Q: The target is putidaredoxin: MGMNTYKIHVTNPDGTRTSLDALEGWQVMEILRDYGLPVKAECGGACCCATCHVYVDADWLDKLPPIGDEEECMLDSALAPKANSRLSCQIVMTPELDGLSLTIAPNGV

The starting binder is a nanobody: QVQLQESGGGLVQAGGSLRLSCAASGTISGNYNMGWYRQAPGKEREFVATIYNNGFTYYADSVKGRFTISRDNAKNTVYLQMNSLKPEDTAVYYCAVVFLRDLRSGRYDDYWGQGTQVTVSS

The two are predicted to dock like this:
């Protein structure tokens, strides 16, 4: 029995794309940071800042858990929020998200 | 090398509670999480809950508000308190410890327990 790995497709702020191996059970924010992608994640995933902000591609929004009140509140303070804004620390990798496509939002990095 | 042993499973009526334990032996340090996964007969293994080395917790939507993950660092033990149990919670529950090393180079380590059966009767 081993950890399952899946793919995430990430567009950087400069438009470059990267495909990442993502471990099941890990916050997407930690995966992005481990790859050295430009995510500040100032609070380390404690959902008390908006620096792990990403835009989730429309095809994937319905597969994410519903946005919670804490996350929605933090997104009110995010740079350049959009209807598809999420905090990547609130997204945990699961098999249903294999192929998840997202864009790193402006976050001061 | 980490070895994991789950305990606390059993048969319980719907609405009841169980507390699972996962005792870890060996060295646990670095960037890691400890979590619970479950697998019902004929289904894929699914994520249940994770606690990260910094204390952050995350739960699958199906268990949120009913299950609580916690850790006793002095005992290297993680717990899963399961309240308001439903028949659909019936599964073998597995404990896992996962160390994130460097995903760019494909480096991580994962350790799994043998599983403990939880059966919720209606």
């Amino acid at each position: 029995m081993g950890m399952n790995t899946y793919k995430i497709h990430v567009t950087n702020p400069d438009g470059t794309r990267t495909s990442l191996d993502a471990l099941e059970g890990w916050q997407v924010m930690e995966i992005l940071r481990d790859y050295g992608l430009p995510v500040k994640a100032e609070c380390g995933g404690a959902c008390c800042c908006a620096t792990c902000h990403v835009y989730v591609d429309a095809d994937w929004l319905d597969k994410l858990p519903p946005i919670g009140d804490e996350e929605e509140c933090m997104l009110d303070s995010a740079l350049a929020p959009k209807a598809n804004s999420r905090l990547s620390c609130q997204i945990v990798m699961t098999p249903e998200l294999d192929g998840l496509s997202l864009t790193i939002a402006p976050n001061g990095v | 090398q980490v070895q994991l042993q789950e305990s606390g499973g059993g048969l319980v009526q719907a609405g009841g509670s169980l507390r699972l334990s996962c005792a870890a032996s060996g060295t646990i340090s670095g960037n890691y999480n400890m979590g619970w996964y479950r697998q019902a007969p004929g289904k894929e293994r699914e994520f249940v809950a994770t606690i990260y080395n910094n204390g952050f917790t995350y739960y699958a939507d199906s268990v949120k508000g009913r299950f609580t993950i916690s850790r006793d660092n002095a005992k290297n033990t993680v717990y899963l308190q399961m309240n308001s149990l439903k028949p659909e919670d019936t599964a073998v529950y597995y404990c896992a410890v996962v160390f994130l090393r460097d995903l760019r180079s494909g480096r991580y380590d994962d350790y799994w327990g043998q599983g403990t059966q939880v059966t919720v009767s209606s």

How does it sit on the target?

A: All structures and outcomes here are computed predictions, not measurements. Numbering runs sequentially along each chain, without an antibody scheme. The binder's CDR1 rests on target W26, CDR2 reaches target G25, W26, Q27, G44 and V92, and CDR3 stretches from target M3 across L23 and W26 to D34 and Y35. Framework residues Y37, R45, Y94 and W112 gather around the target's N-terminus.

Q: The first step is D102N, in CDR3. How does it fare against the starting design?

A: It is predicted to fare far worse. Binder D102 lies near another negative charge, target D34. Asparagine should relieve that repulsion, yet the variant has no reliable placement on the target, so the contacts don't explain the loss. The starting sequence remains the working design.

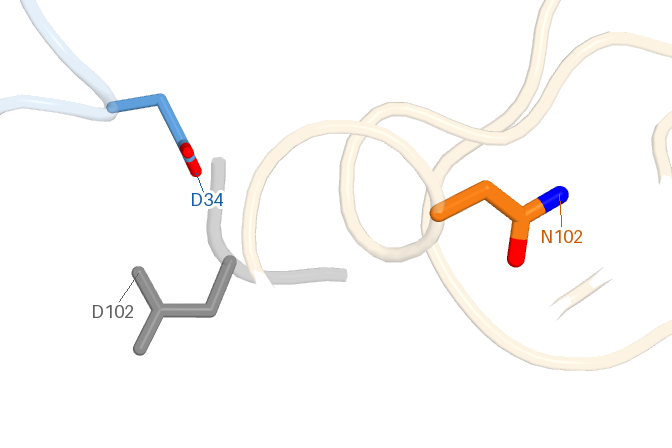
D102N beside target D34, overlaid on the earlier pose, with the old side chain gray, the new one orange and the target blue. Each close-up shows one of several predicted models, with close polar atoms joined by dashes; the text counts only contacts that most of the models share.

Q: Is N31G, in CDR1, likely to strengthen binding?

A: No, it is predicted to weaken it greatly. Binder N31 rests against target W26, and with glycine no dependable pose emerges. Losing the side chain and loosening the loop may both contribute. N31 stays.

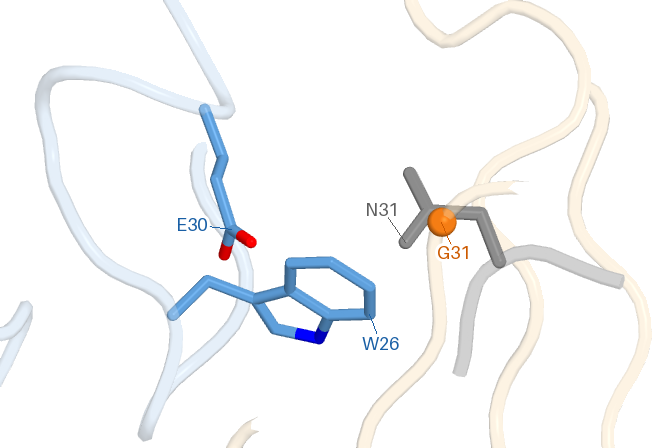
N31G with target W26 and E30.

Q: Would V98S, in CDR3, outcompete the working design?

A: No, it is expected to lose badly. Binder V98 sits against target M3 and W26, while the serine variant's position is uncertain. A small hydroxyl side chain probably suits these greasy neighbours poorly, and valine is retained.

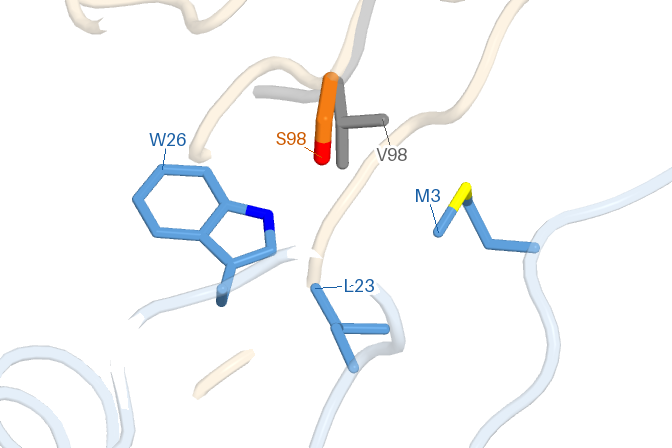
V98S on the earlier pose, with target M3, L23 and W26.

Q: How does F56L, in CDR2, compare?

A: It fares worse in the prediction and is dropped. The ring of binder F56 lies against target Q27, whereas leucine only grazes target Q27 and G45. The broader aromatic surface seems to fit better.

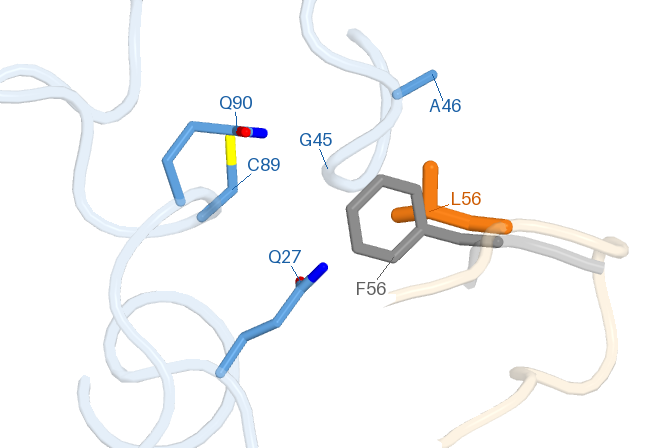
F56L with nearby target residues, including Q27 and G45.

Q: Is R104L, in CDR3, likely to tighten binding?

A: No, predicted binding is much weaker, so arginine stays. Binder R104 leans on target Y35, and the leucine variant finds no convincing pose. Arginine's reach and its ability to lie along an aromatic ring may matter here.

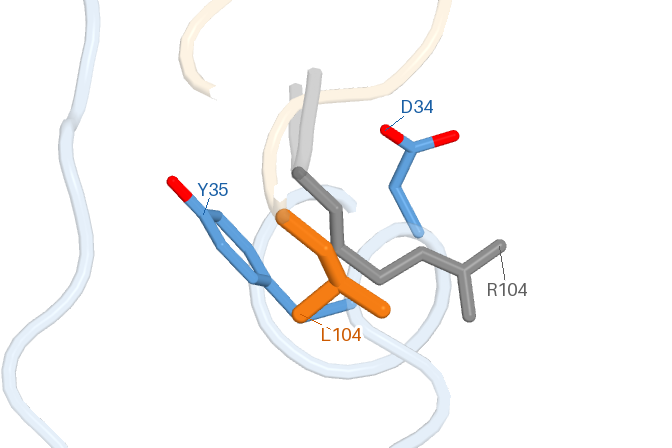
R104L with target D34 and Y35.

Q: Would Y32T, in CDR1, win out over the working design?

A: No, it is expected to lose by a wide margin and is set aside. Binder Y32 only brushes target W26, yet the threonine variant cannot be placed reliably. So slight a contact doesn't explain this; perhaps the ring supports the loop's shape.

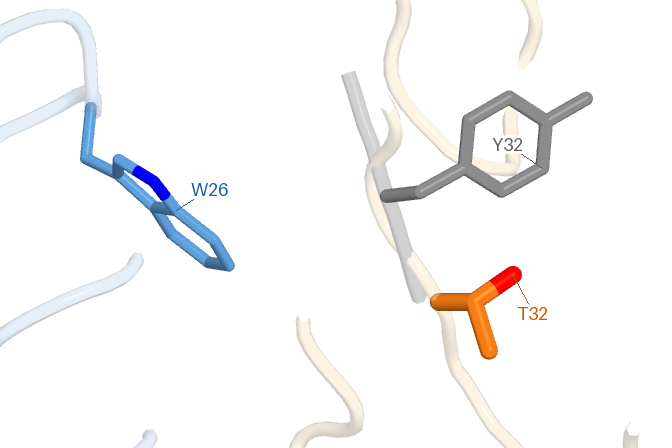
Y32T beside target W26.

Q: How does Y52L, in CDR2, fare?

A: Far worse, as modelled, and it is not kept. Binder Y52 hydrogen-bonds to the backbone of target G25 and presses against target W26 and Q27. With leucine the pose is unresolved, possibly because its side chain offers no polar group to this partly polar loop.

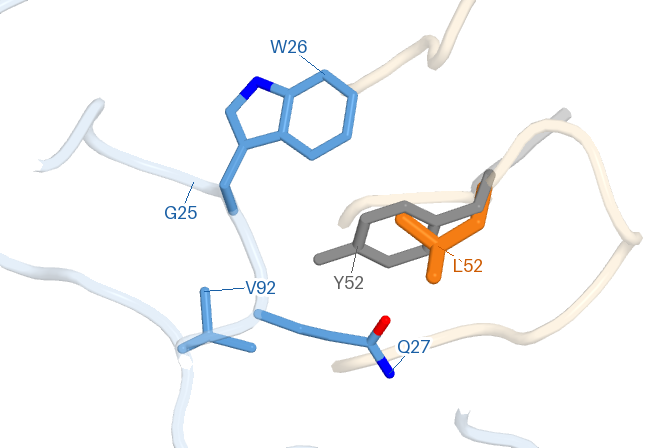
Y52L on the earlier pose, with target G25, W26, Q27 and V92.

Q: Is T50N+V98P+Y108F likely to strengthen binding?

A: No, it is predicted to weaken it sharply, and all three are dropped. Beforehand, binder T50 in CDR2 skims target G25, binder V98 meets target M3 and W26, and binder Y108 in CDR3 covers target M3, T5 and L23. The variant has no trustworthy pose. Proline might distort the base of CDR3, but no single substitution can be blamed.

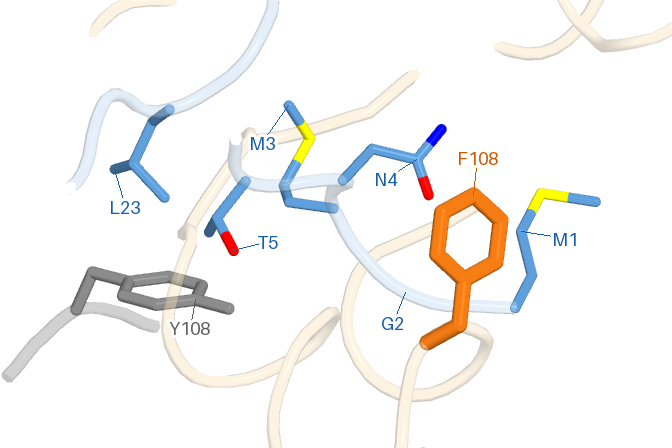
Y108F on the earlier pose, with target M1 through T5 and L23.

Q: Would N54L, in CDR2, outcompete the working design?

A: No, it is expected to fall far behind. Binder N54 hydrogen-bonds to the backbone of target G44. A leucine side chain cannot do that, which may be why the variant lacks a clear pose. The working design is still the starting one.

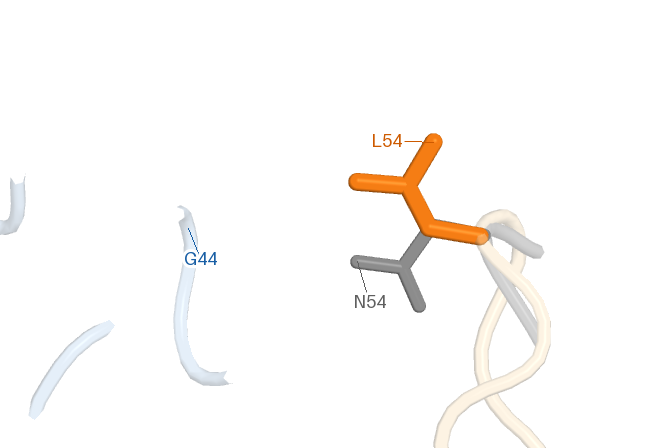
N54L on the earlier pose, beside target G44.

Q: How does Y52Q compare with the working design?

A: It is predicted to fare far better and is carried forward. Glutamine keeps the packing against target W26 and Q27, though the hydrogen bond to the target G25 backbone goes, and binder F56 gains contact with target V92. Given the leucine result, this position seems to need polarity more than a ring, and a slimmer side chain may let CDR2 settle closer.

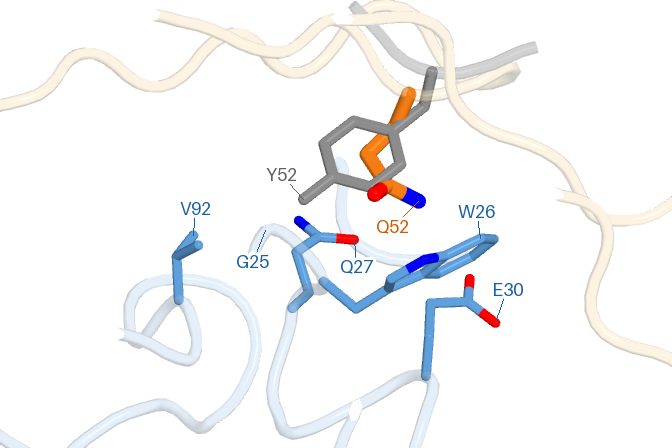
Y52Q with target G25, W26, Q27, E30 and V92.

Q: With Y52Q in place, is D102N likely to strengthen binding?

A: Yes, predicted binding improves, and D102N joins the working design. Neutral asparagine just brushes target D34, ending the like-charge pairing, and binder Q52 gains a hydrogen bond to the target G25 backbone. Charge relief plausibly helps, but the same substitution does badly in the starting design, so its value appears to depend on the rest of the interface.

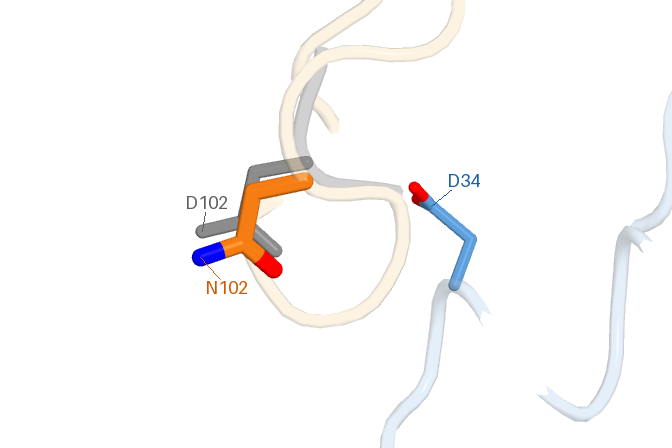
D102N beside target D34.

Q: Would N31L+Y32R+T50F beat this working design?

A: No, it is expected to lose heavily and is discarded. In the working design, binder N31 touches target W26 and hydrogen-bonds to target E30, binder Y32 grazes target W26, and binder T50 sits against target G25, bonding to its backbone. The variant has no credible placement. Leucine and phenylalanine cannot make side-chain hydrogen bonds like these, though the three effects cannot be separated.

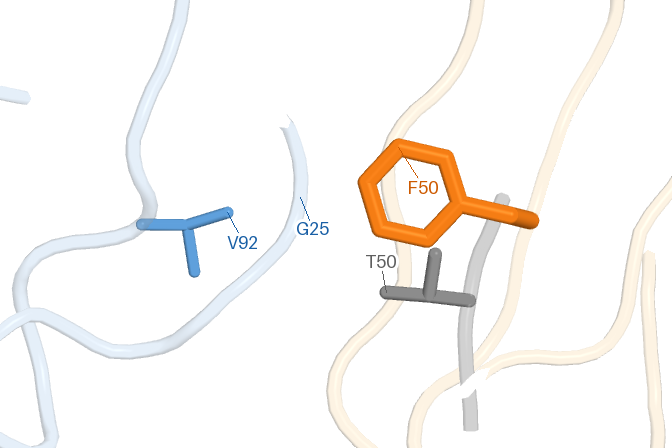
T50F with target G25 and V92.

Q: How does S105G, in CDR3, fare?

A: Far worse, by prediction, so the working design is unchanged. Neither serine nor glycine has a lasting contact with the target. Elsewhere, binder F47 gains packing against target E24, but binder N33 and R45 lose hydrogen bonds to the backbones of target G25 and G2 respectively, and binder T50 loses its packing against target G25. The effect looks indirect, perhaps through loop flexibility.

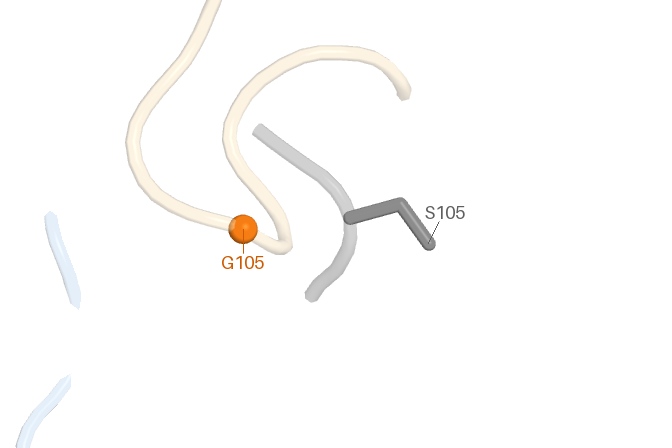
S105G, with no target residue near enough to be drawn.

Q: Is Y108D likely to improve binding?

A: No, computed binding is much weaker, and tyrosine stays. Binder Y108 lies against target M3 and L23, while the aspartate variant's pose is uncertain. A short, charged side chain is probably a poor partner for that hydrophobic patch.

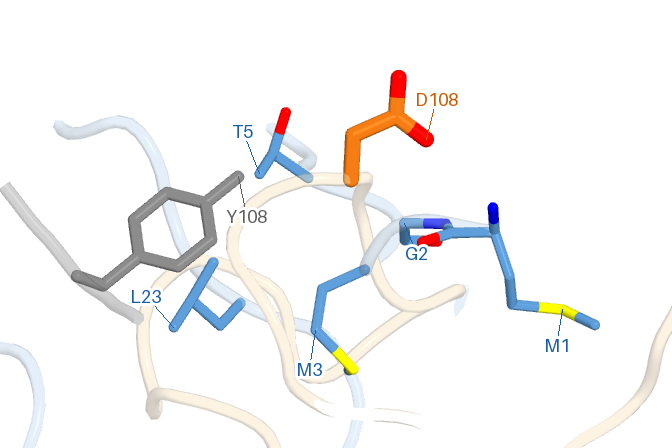
Y108D on the earlier pose, with target residues including M3, T5 and L23.

Q: Would M34V+S105G+D110E outcompete the working design?

A: Yes, it is predicted to, and all three are carried forward. Binder positions 34, in CDR1, and 105 have no lasting target contact before or after. In CDR3, E110 packs against target M3 and bonds to its backbone, as D110 does.

The contacts shift elsewhere. Binder Q52 gains hydrogen bonds to the side chain and backbone of target Q27, and binder F47 meets target E24. Binder N31 lets go of target W26 and E30, and binder N33 loses its bond to the target G25 backbone. Since S105G alone does badly, one or both companions presumably change its effect or outweigh it, but neither can be credited alone.

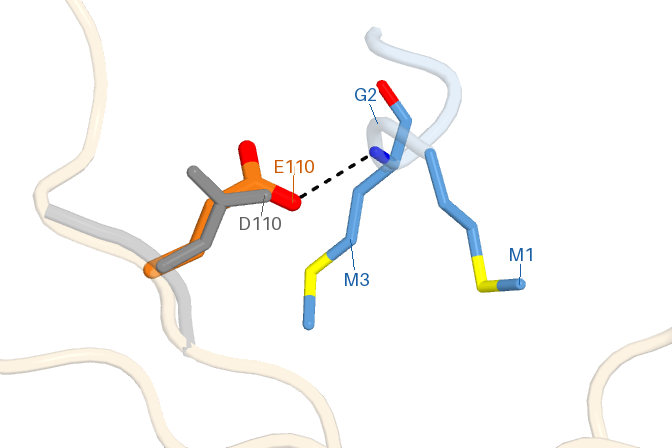
D110E with target M1, G2 and M3, the old binder overlaid on the new pose.

Q: How does F56I+V98M+R101I fare?

A: It is predicted to fare far worse and is not adopted. Beforehand, binder F56 contacts target Q27 and V92, and binder V98 nestles among target M3, L23 and W26. Binder R101, in CDR3, makes a salt bridge and a backbone hydrogen bond with target D34, and both bonds to and rests on target Y35. The variant yields no reliable pose. Losing the salt bridge, losing the ring or crowding position 98 could each contribute.

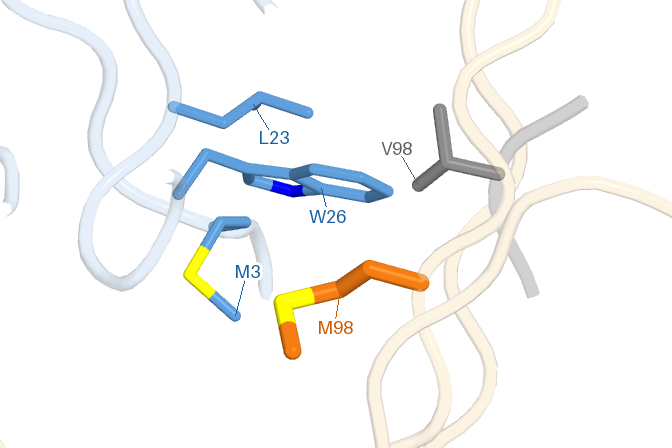
V98M with target M3, L23 and W26.

Q: Which design is best overall?

A: The one carrying M34V+Y52Q+D102N+S105G+D110E, which is predicted to bind far better than the start and has a confidently modelled interface. Its sequence is: QVQLQESGGGLVQAGGSLRLSCAASGTISGNYNVGWYRQAPGKEREFVATIQNNGFTYYADSVKGRFTISRDNAKNTVYLQMNSLKPEDTAVYYCAVVFLRNLRGGRYDEYWGQGTQVTVSS

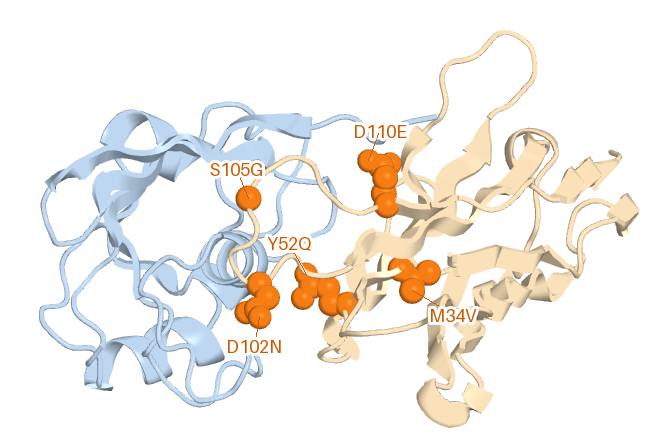
The whole final complex, with the target pale blue, the binder pale orange and the side chains that differ from the start as orange spheres.

Q: What does this target want from a binder?

A: The predictions favor hydrophobic cover for target M3, L23 and W26, centred on the binder's compact V98 and aromatic Y108, with L100 also against target W26. Binder Y37, R45, Y94, E110 and W112 hold the target's N-terminus through packing and hydrogen bonds to its backbone.

Around target G25, Q27 and G44, they favor hydrogen-bonding side chains in CDR2, namely T50, N54 and especially Q52, flanked by the rings of binder F56 and Y58 against target V92. Near target D34 and Y35, the favored design has a positive R101 and a neutral N102.

They argue against leucine at binder positions 52, 54, 56 and 104, serine at 98, aspartate at 108, and trimming N31 or Y32, at least in the designs where those substitutions appear. D102N and S105G are favored only alongside other substitutions, so each needs judging in the design that will carry it.